# Nanobody changes against an actinomycete glutathione S-transferase

The target is a protein listed as a glutathione S-transferase from Actinomycetes, possibly a single domain of it.

Target sequence: MILHICPRDAWDPSAASYEGDTLATEGFIHCSPPDWVHVPATARFRGRTDLLVLEIDPALVDVPVVWEDGVPPSPDGRQFPHIYGPLPVSAVMTVSPYPPREDGSFPPLG

Starting nanobody (VHH) sequence: EVQLVESGGGVVQPGGSLRLSCAASGFTSSLGIMYWYRQAAGIERELIASIFDNGYTFYVDSVKGRFTISRDNSENTMYLQMNSLRAEDTGLYYCARKVLYRRGGQLYGSADNDYWGQGTLVTVSS

In silico complex, binder last:
């Protein structure tokens, strides 16, 4: 399972595919492993109360999923999964709220 | 020695067409992604199109419907057909390649396997 974070209003479960806000500008959708998703969540979305976590089965994604450096690269060389095309909504197994802690940081999920 | 060489740039009027080529040499595998980037004066390079070894393509919105990326693996060459050119398409066009490897059924990239050409200039002016 790989995870993607998006605002609630960006997610349409009735659509055929999801693109997010970076596919058109960066060429891929940013994802994270479950044990590290809280780091980009805190860096990009600190304090946001409207986030969802999409749990994605990469075997159901019909475009390439590439493990590579994050943006920006992690100091420890950790790689992240990037989806190089539209994400089929049928590949999203679970959608859950992802609330921050009181200090605005996000808790680990893995 | 690994090398990417762009060609086909030039001066063209608005509404015109150009075809860019990127010849790749020295690569031992076709697995990966090839890209076209462009850079206007004073701006960071921007991605415009990409093509995977399996033929999947992606285009940014500003070029969709006007540009077509293609790849001839037998000639190790990638192309960019540019139609309906506009003044804002002016810039230095770079070919780039991300070499991927497969491990345990997953695809991986590394910054050490990213390669760039030197660029070919496209000028769109009346």
């Amino acid at each position: 399972m790989i995870l993607h974070i998006c605002p609630r209003d960006a997610w349409d479960p009735s659509a055929a595919s999801y693109e997010g806000d970076t596919l058109a500008t960066e060429g891929f959708i940013h994802c994270s492993p479950p044990d590290w998703v809280h780091v980009p969540a805190t860096a990009r979305f600190r304090g946001r109360t409207d986030l969802l976590v999409l749990e994605i089965d990469p075997a159901l994604v019909d475009v390439p999923v590439v493990w590579e450096d994050g943006v920006p690269p992690s100091p420890d060389g950790r790689q992240f999964p990037h989806i190089y095309g539209p994400l089929p909504v049928s590949a999203v197994m679970t959608v859950s709220p992802y609330p921050p802690r009181e200090d605005g940081s996000f808790p680990p999920l893995g | 020695e690994v090398q990417l060489v762009e060609s086909g740039g030039g001066v063209v009027q608005p509404g015109g067409s150009l075809r860019l080529s990127c010849a790749a040499s020295g690569f031992t595998s076709s697995l990966g992604i090839m890209y076209w980037y462009r850079q206007a004066a004073g701006i960071e390079r921007e991605l415009i199109a990409s093509i995977f070894d399996n033929g999947y393509t992606f285009y940014v919105d500003s070029v969709k419907g006007r540009f077509t990326i293609s790849r001839d693996n037998s000639e190790n060459t990638m192309y960019l057909q540019m139609n309906s050119l506009r003044a804002e398409d002016t810039g230095l066009y770079y070919c780039a390649r991300k070499v991927l490897y497969r491990r345990g059924g997953q695809l991986y990239g590394s910054a050490d396997n990213d390669y760039w050409g030197q660029g070919t200039l496209v000028t769109v002016s009346s």

The site centres on a target strand, V65 to E68. Around it lie loop residues D62 to P64, Q79 and Y84 to P86, and a helical stretch, L23 to E26, followed by G27.

All structures and shifts in binding described here are computed, and none has been measured. Numbering is sequential along each chain, with no antibody scheme. Every change is to the binder, and each candidate is compared with the current lead, initially the starting nanobody.

## 1. What does Y56F do in CDR2?

Predicted affinity is about the same. Without its hydroxyl, the ring still rests on target V63 and trades G85 for P86, so the hydroxyl seems dispensable here. The change is not kept.

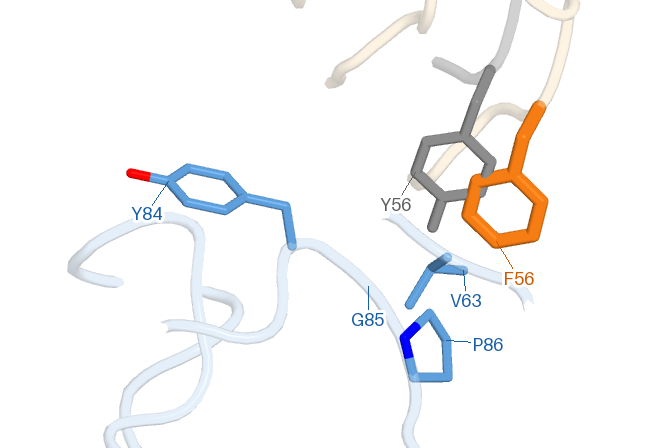
Y56F beside target V63, Y84, G85 and P86, with the old side chain gray, the new one orange and target residues blue. Dashes in these pictures mark polar contacts in a single prediction; only those that persist from model to model count as bonds in the text.

## 2. How does Q106E fare in CDR3?

The modelled interface holds level, and Q106 stays. Glutamate lies against target W67 as glutamine does and adds a hydrogen bond to it, which may only repay the cost of drawing a charge out of water.

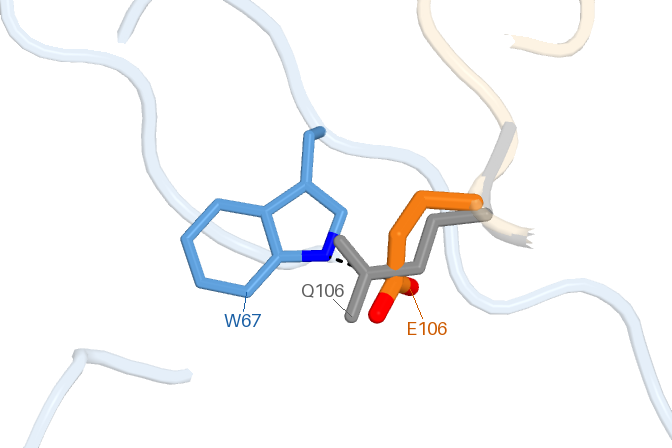
Q106E beside target W67.

## 3. What follows from K98N with G109E?

Predicted affinity is far lower, and the pair is dropped. In the current lead's CDR3, K98 forms a salt bridge with target E68, while the G109 backbone hydrogen-bonds to target Q79 and the W67 backbone.

The candidate cannot be placed reliably, so its contacts are unknown. Losing the charge, crowding the strand with a new side chain, or both could be responsible.

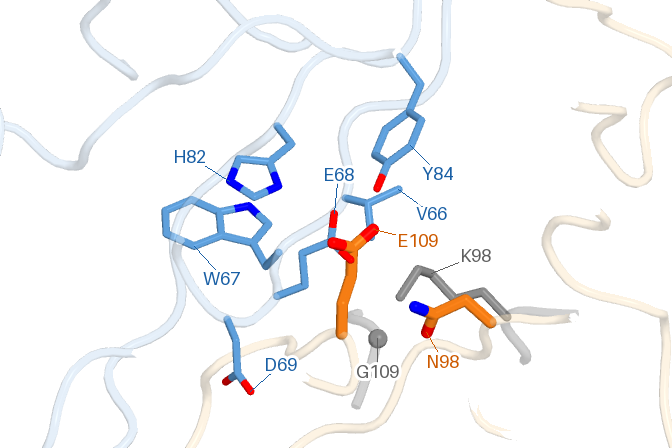
K98N and G109E laid onto the earlier design's pose, near target V66, W67, E68 and Y84.

## 4. What about K98Y with L100V?

The modelled interface deteriorates, so neither CDR3 change is kept. Tyrosine touches and hydrogen-bonds to target E68 but cannot form lysine's salt bridge. Valine, like leucine, meets target V66. The lost charge pairing is a plausible cause, though the shorter valine may contribute.

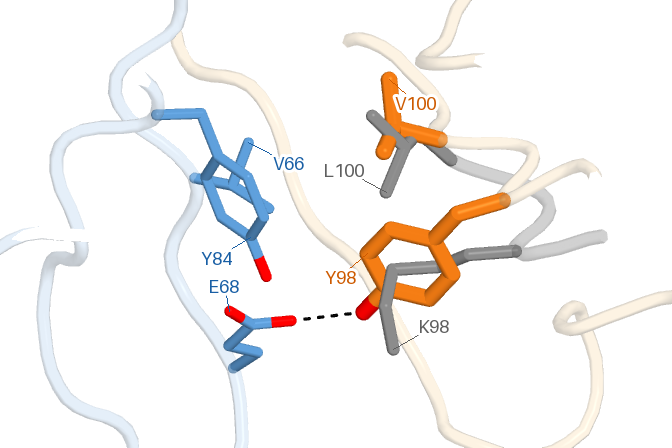
K98Y and L100V with target V66, E68 and Y84.

## 5. Does Q106A make a difference?

Predicted affinity hardly moves, and the current lead stands. Glutamine lies against target W67, whereas alanine only grazes it. Together with Q106E, this suggests that the side chain contributes little.

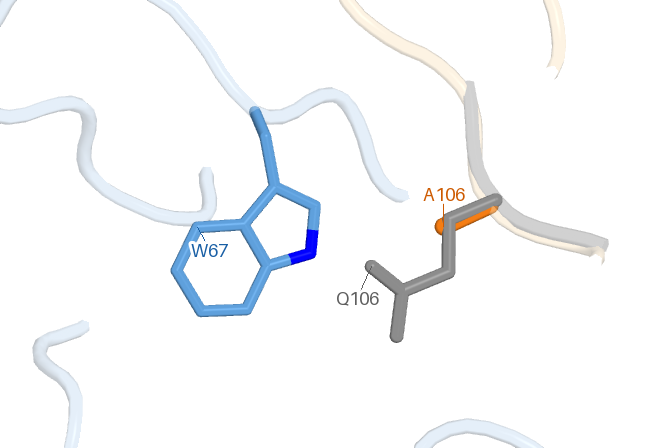
Q106A next to target W67.

## 6. What is the effect of Y108H in CDR3?

The modelled interface is comparable, and Y108 remains. Histidine preserves the contact with target W67 and adds a hydrogen bond to Q79. Either ring appears able to cover the tryptophan.

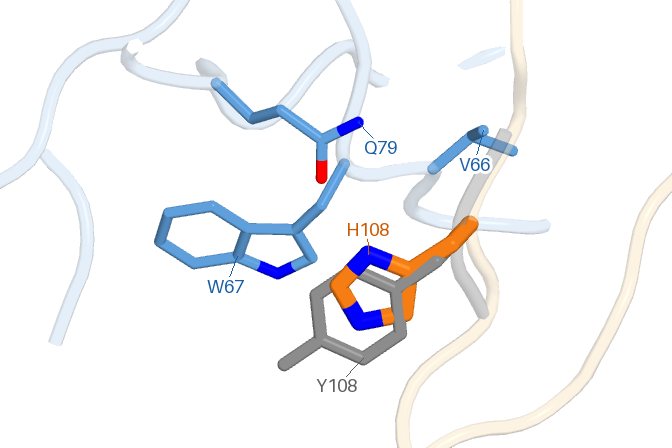
Y108H among target V66, W67 and Q79.

## 7. How do F58W and L107H behave together?

They leave predicted affinity much as it is and are not adopted. In CDR2, phenylalanine touches target L23, A24 and G27; tryptophan touches E19, L23 and P86 and hydrogen-bonds to E19. In CDR3, histidine retains leucine's contact with target V66 and its backbone bond to W67, which needs no particular side chain.

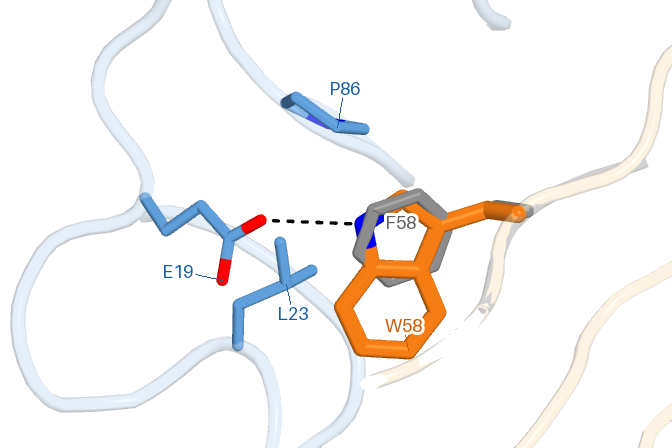
F58W near target E19, L23 and P86, with the old binder laid onto the new pose.

## 8. What do D53E and D112S do?

The modelled interface is essentially unchanged, and both are set aside. Neither position 53 in CDR2 nor 112 in CDR3 touches the target consistently, before or after.

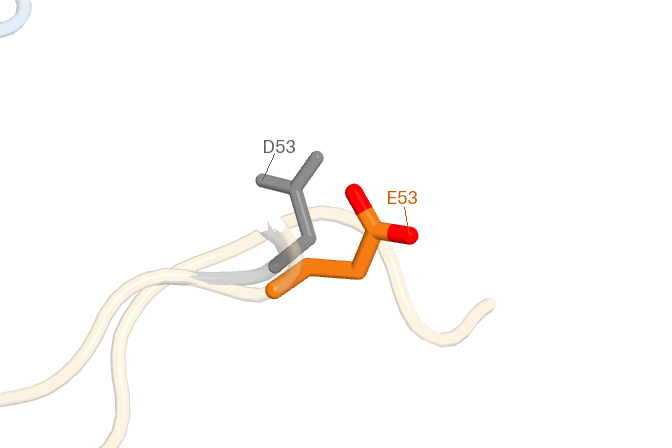
D53E, with no target residue close enough to draw.

## 9. What happens with F52I in CDR2?

Predicted affinity is higher, and this candidate becomes the current lead. Isoleucine touches target P64 and Y84 just as phenylalanine does, but its neighbours rearrange. Binder N54 reaches target P64, binder Y56 exchanges target V63 for L23 and Y84, and binder F58 leaves L23. The smaller side chain may let the loop settle more comfortably.

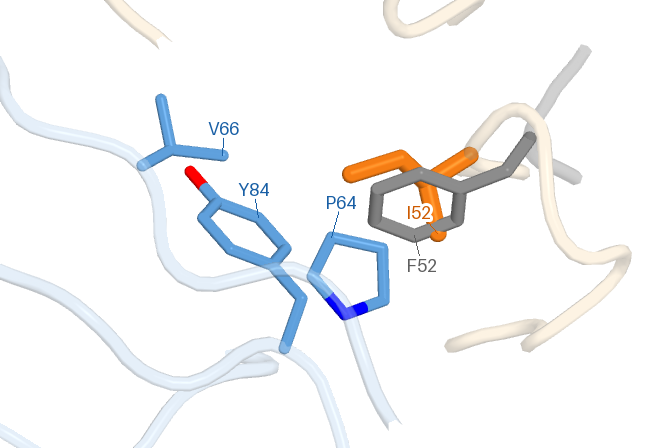
F52I with target P64, V66 and Y84.

## 10. How does F58W fare with Y108Q?

The modelled interface deteriorates sharply, and the pair is rejected. Position 58 moves from target A24 through G27 to L23, A24 and P86, with a hydrogen bond to E19. Glutamine only skims target V66, W67 and Q79, where tyrosine rests on W67. The pose shifts, and binder I52 loses target Y84.

Because F58W is tolerated in candidate 7, suspicion falls on losing the ring at 108, but the backgrounds differ and neither change is isolated.

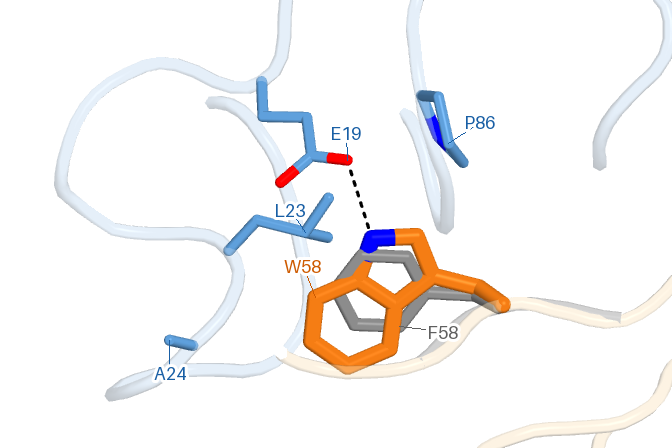
F58W near target E19, L23, A24 and P86, with the old binder laid onto the new pose.

## 11. What comes of F58A with K98R?

Predicted affinity is lower, so the current lead stays. Alanine gives up phenylalanine's contacts with target A24 through G27. Arginine keeps the salt bridge to target E68 and hydrogen-bonds to Y84, but binder G109 loses its bond to target Q79. Either the vacancy beside the helix or the bulkier cation could account for this.

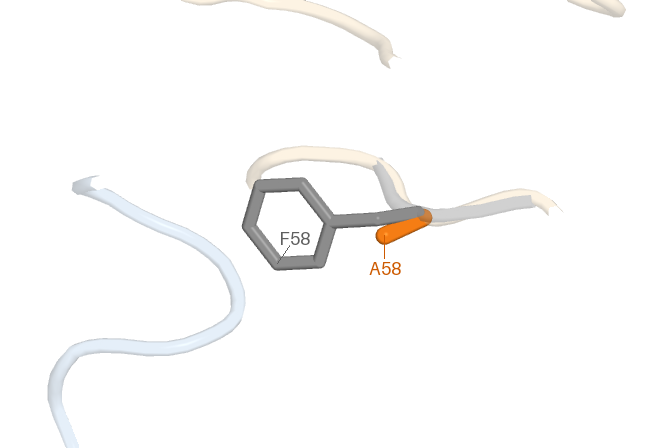
F58A with the old binder laid onto the new pose and no target residue close enough to draw.

## 12. What about G32S with D53F?

The modelled interface improves, and both changes join F52I in the current lead. Unlike aspartate, F53 rests on target P64, and aromatic faces generally suit proline rings. Position 32 in CDR1 has no lasting contact either way, while binder K64 gains a hydrogen bond to the target A24 backbone. The new ring is an appealing explanation, but an indirect effect of serine cannot be excluded.

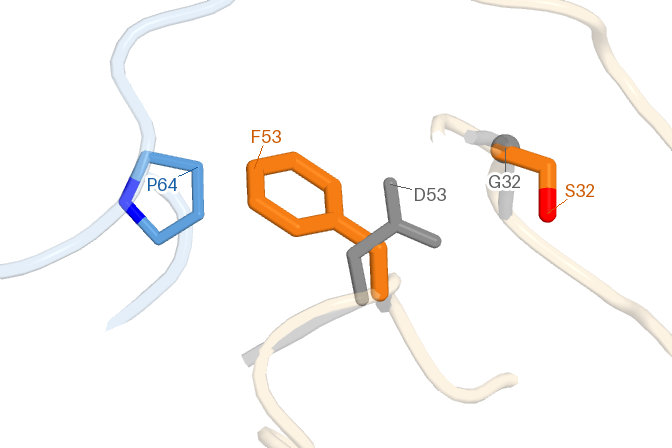
G32S and D53F with target P64.

## 13. What does F58N do?

Predicted affinity stays level, and the change is not taken up here. The ring's contacts with target T25, E26 and G27 give way to hydrogen bonds with the L23 and A24 backbone. Framework residue L47 gains target E26, while binder N54 and Y56 shed contacts, so gains and losses may cancel.

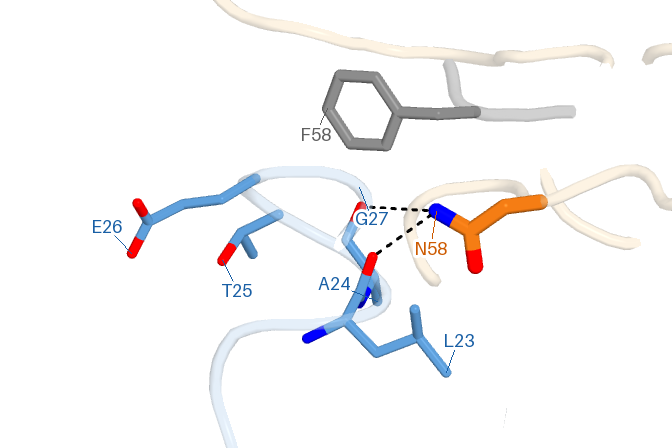
F58N alongside target L23 through G27.

## 14. How do Y56V and F58H fare?

Predicted affinity is much lower, and both are discarded. Tyrosine covers target L23, Y84 and G85, whereas valine merely brushes V63. Histidine meets target L23 instead of T25 through G27. The pose shifts, separating binder I52 from target Y84 and binder N54 from target P64. Valine may be too short for this surface, though histidine could share the blame.

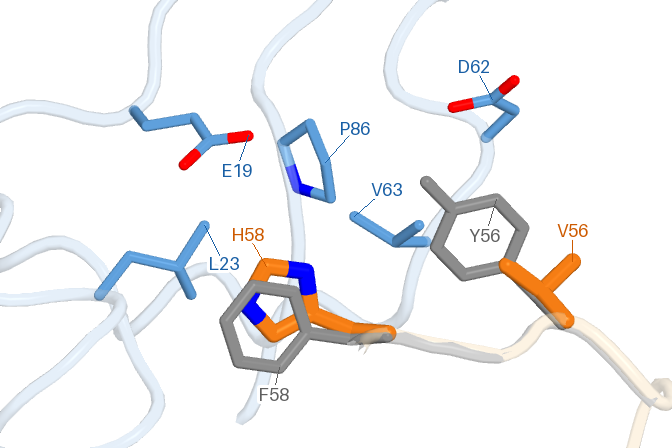
Y56V and F58H near target L23, V63 and P86, with the old binder laid onto the new pose.

## 15. What follows from I52T with F58N?

The modelled interface improves, making this the current lead. Threonine keeps target P64 but releases Y84, and asparagine again replaces ring contacts with bonds to the target L23 and A24 backbone. Binder L47, Y56 and L107 gain target E26, V63 and P64 respectively, although binder Y56 loses target L23 and binder K64 its bond to A24.

Since F58N alone is neutral, I52T appears to make the difference, perhaps only in partnership with it. Reducing bulk at 52 may again ease the fit.

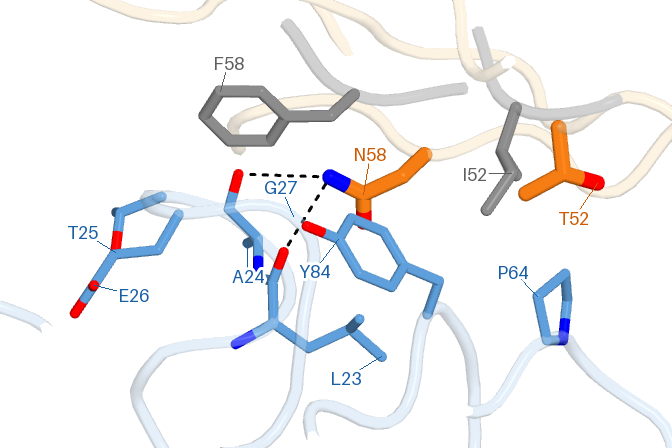
I52T and F58N with target L23 through G27, P64 and Y84.

## 16. Do Y56H and L107N alter the picture?

Predicted affinity is similar, and neither is retained. Histidine keeps target V63 and exchanges G85 and P86 for a hydrogen bond to the D62 backbone. Asparagine loses target P64 but bonds to the V65 backbone, preserving the V66 contact and the backbone pairing with W67. The new polar bonds seem to offset the lost packing.

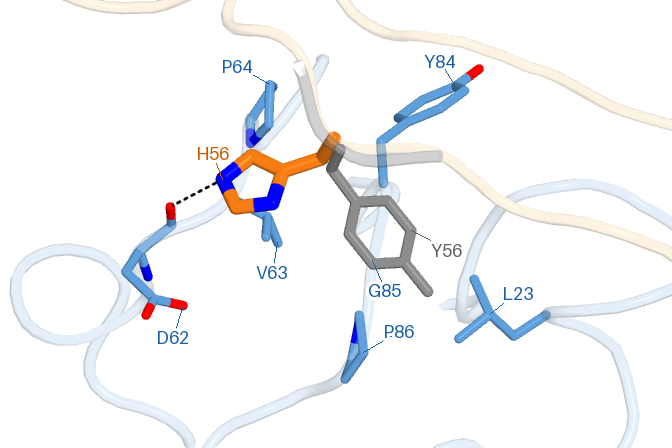
Y56H among target D62, V63, G85 and P86.

## 17. What does I33R do in CDR1?

The modelled interface deteriorates greatly, and I33 stays. Isoleucine rests on target Y84. Arginine instead forms a salt bridge with target E68 and hydrogen-bonds to Y84 and the D69 backbone, with the binder in a different pose. These bonds alone do not explain the loss; the long, charged side chain may not fit the earlier arrangement.

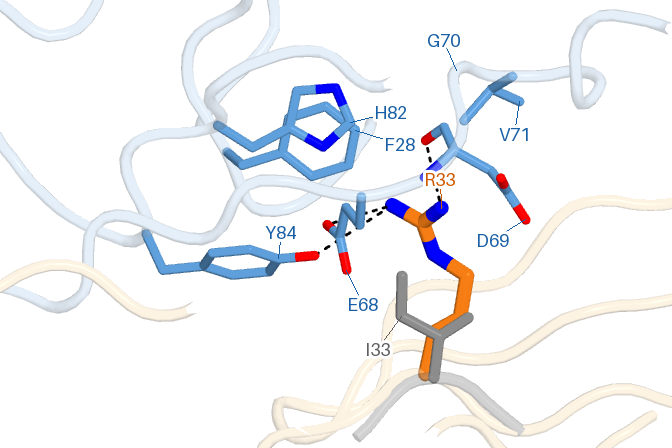
I33R near target E68, D69 and Y84, with the old binder laid onto the new pose.

## Which design comes out best?

Candidate 15 does, with predicted affinity far higher than the starting nanobody's. It carries G32S, F52T (by way of isoleucine), D53F and F58N.

Final sequence: EVQLVESGGGVVQPGGSLRLSCAASGFTSSLSIMYWYRQAAGIERELIASITFNGYTNYVDSVKGRFTISRDNSENTMYLQMNSLRAEDTGLYYCARKVLYRRGGQLYGSADNDYWGQGTLVTVSS

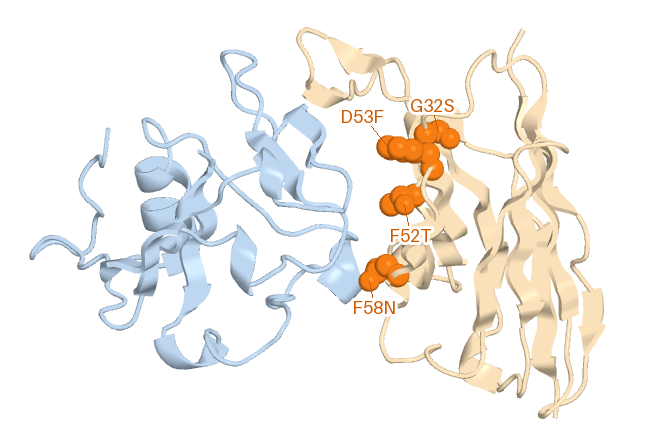
The whole final complex, with the target pale blue, the binder pale orange and side chains that differ from the start as orange spheres.

## What does this target want from a binder?

The predictions favor a CDR3 that pairs with the target strand, with the backbones of 107 and 109 bonded to target W67. They favor lysine at 98 opposite target E68, glycine at 109, leucine at 100 against target V66, and a ring at 108 over W67, although this evidence comes mostly from paired changes. Side chains at 106 and 107 are more forgiving.

In CDR2, the favored arrangement gathers a small threonine at 52, phenylalanine at 53 (tested only with S32) and N54 around target P64. Binder position 56 accepts several aromatic rings. Alongside T52, asparagine at 58 suits the backbone of the target helix, while in CDR1 nonpolar I33 covers target Y84.

The predictions argue against arginine at 33, and against combinations that remove the charge at 98, put glutamate at 109, strip the ring from 56 or 108, or cut 58 to alanine. Extra hydrogen bonds alone do not reliably raise predicted affinity.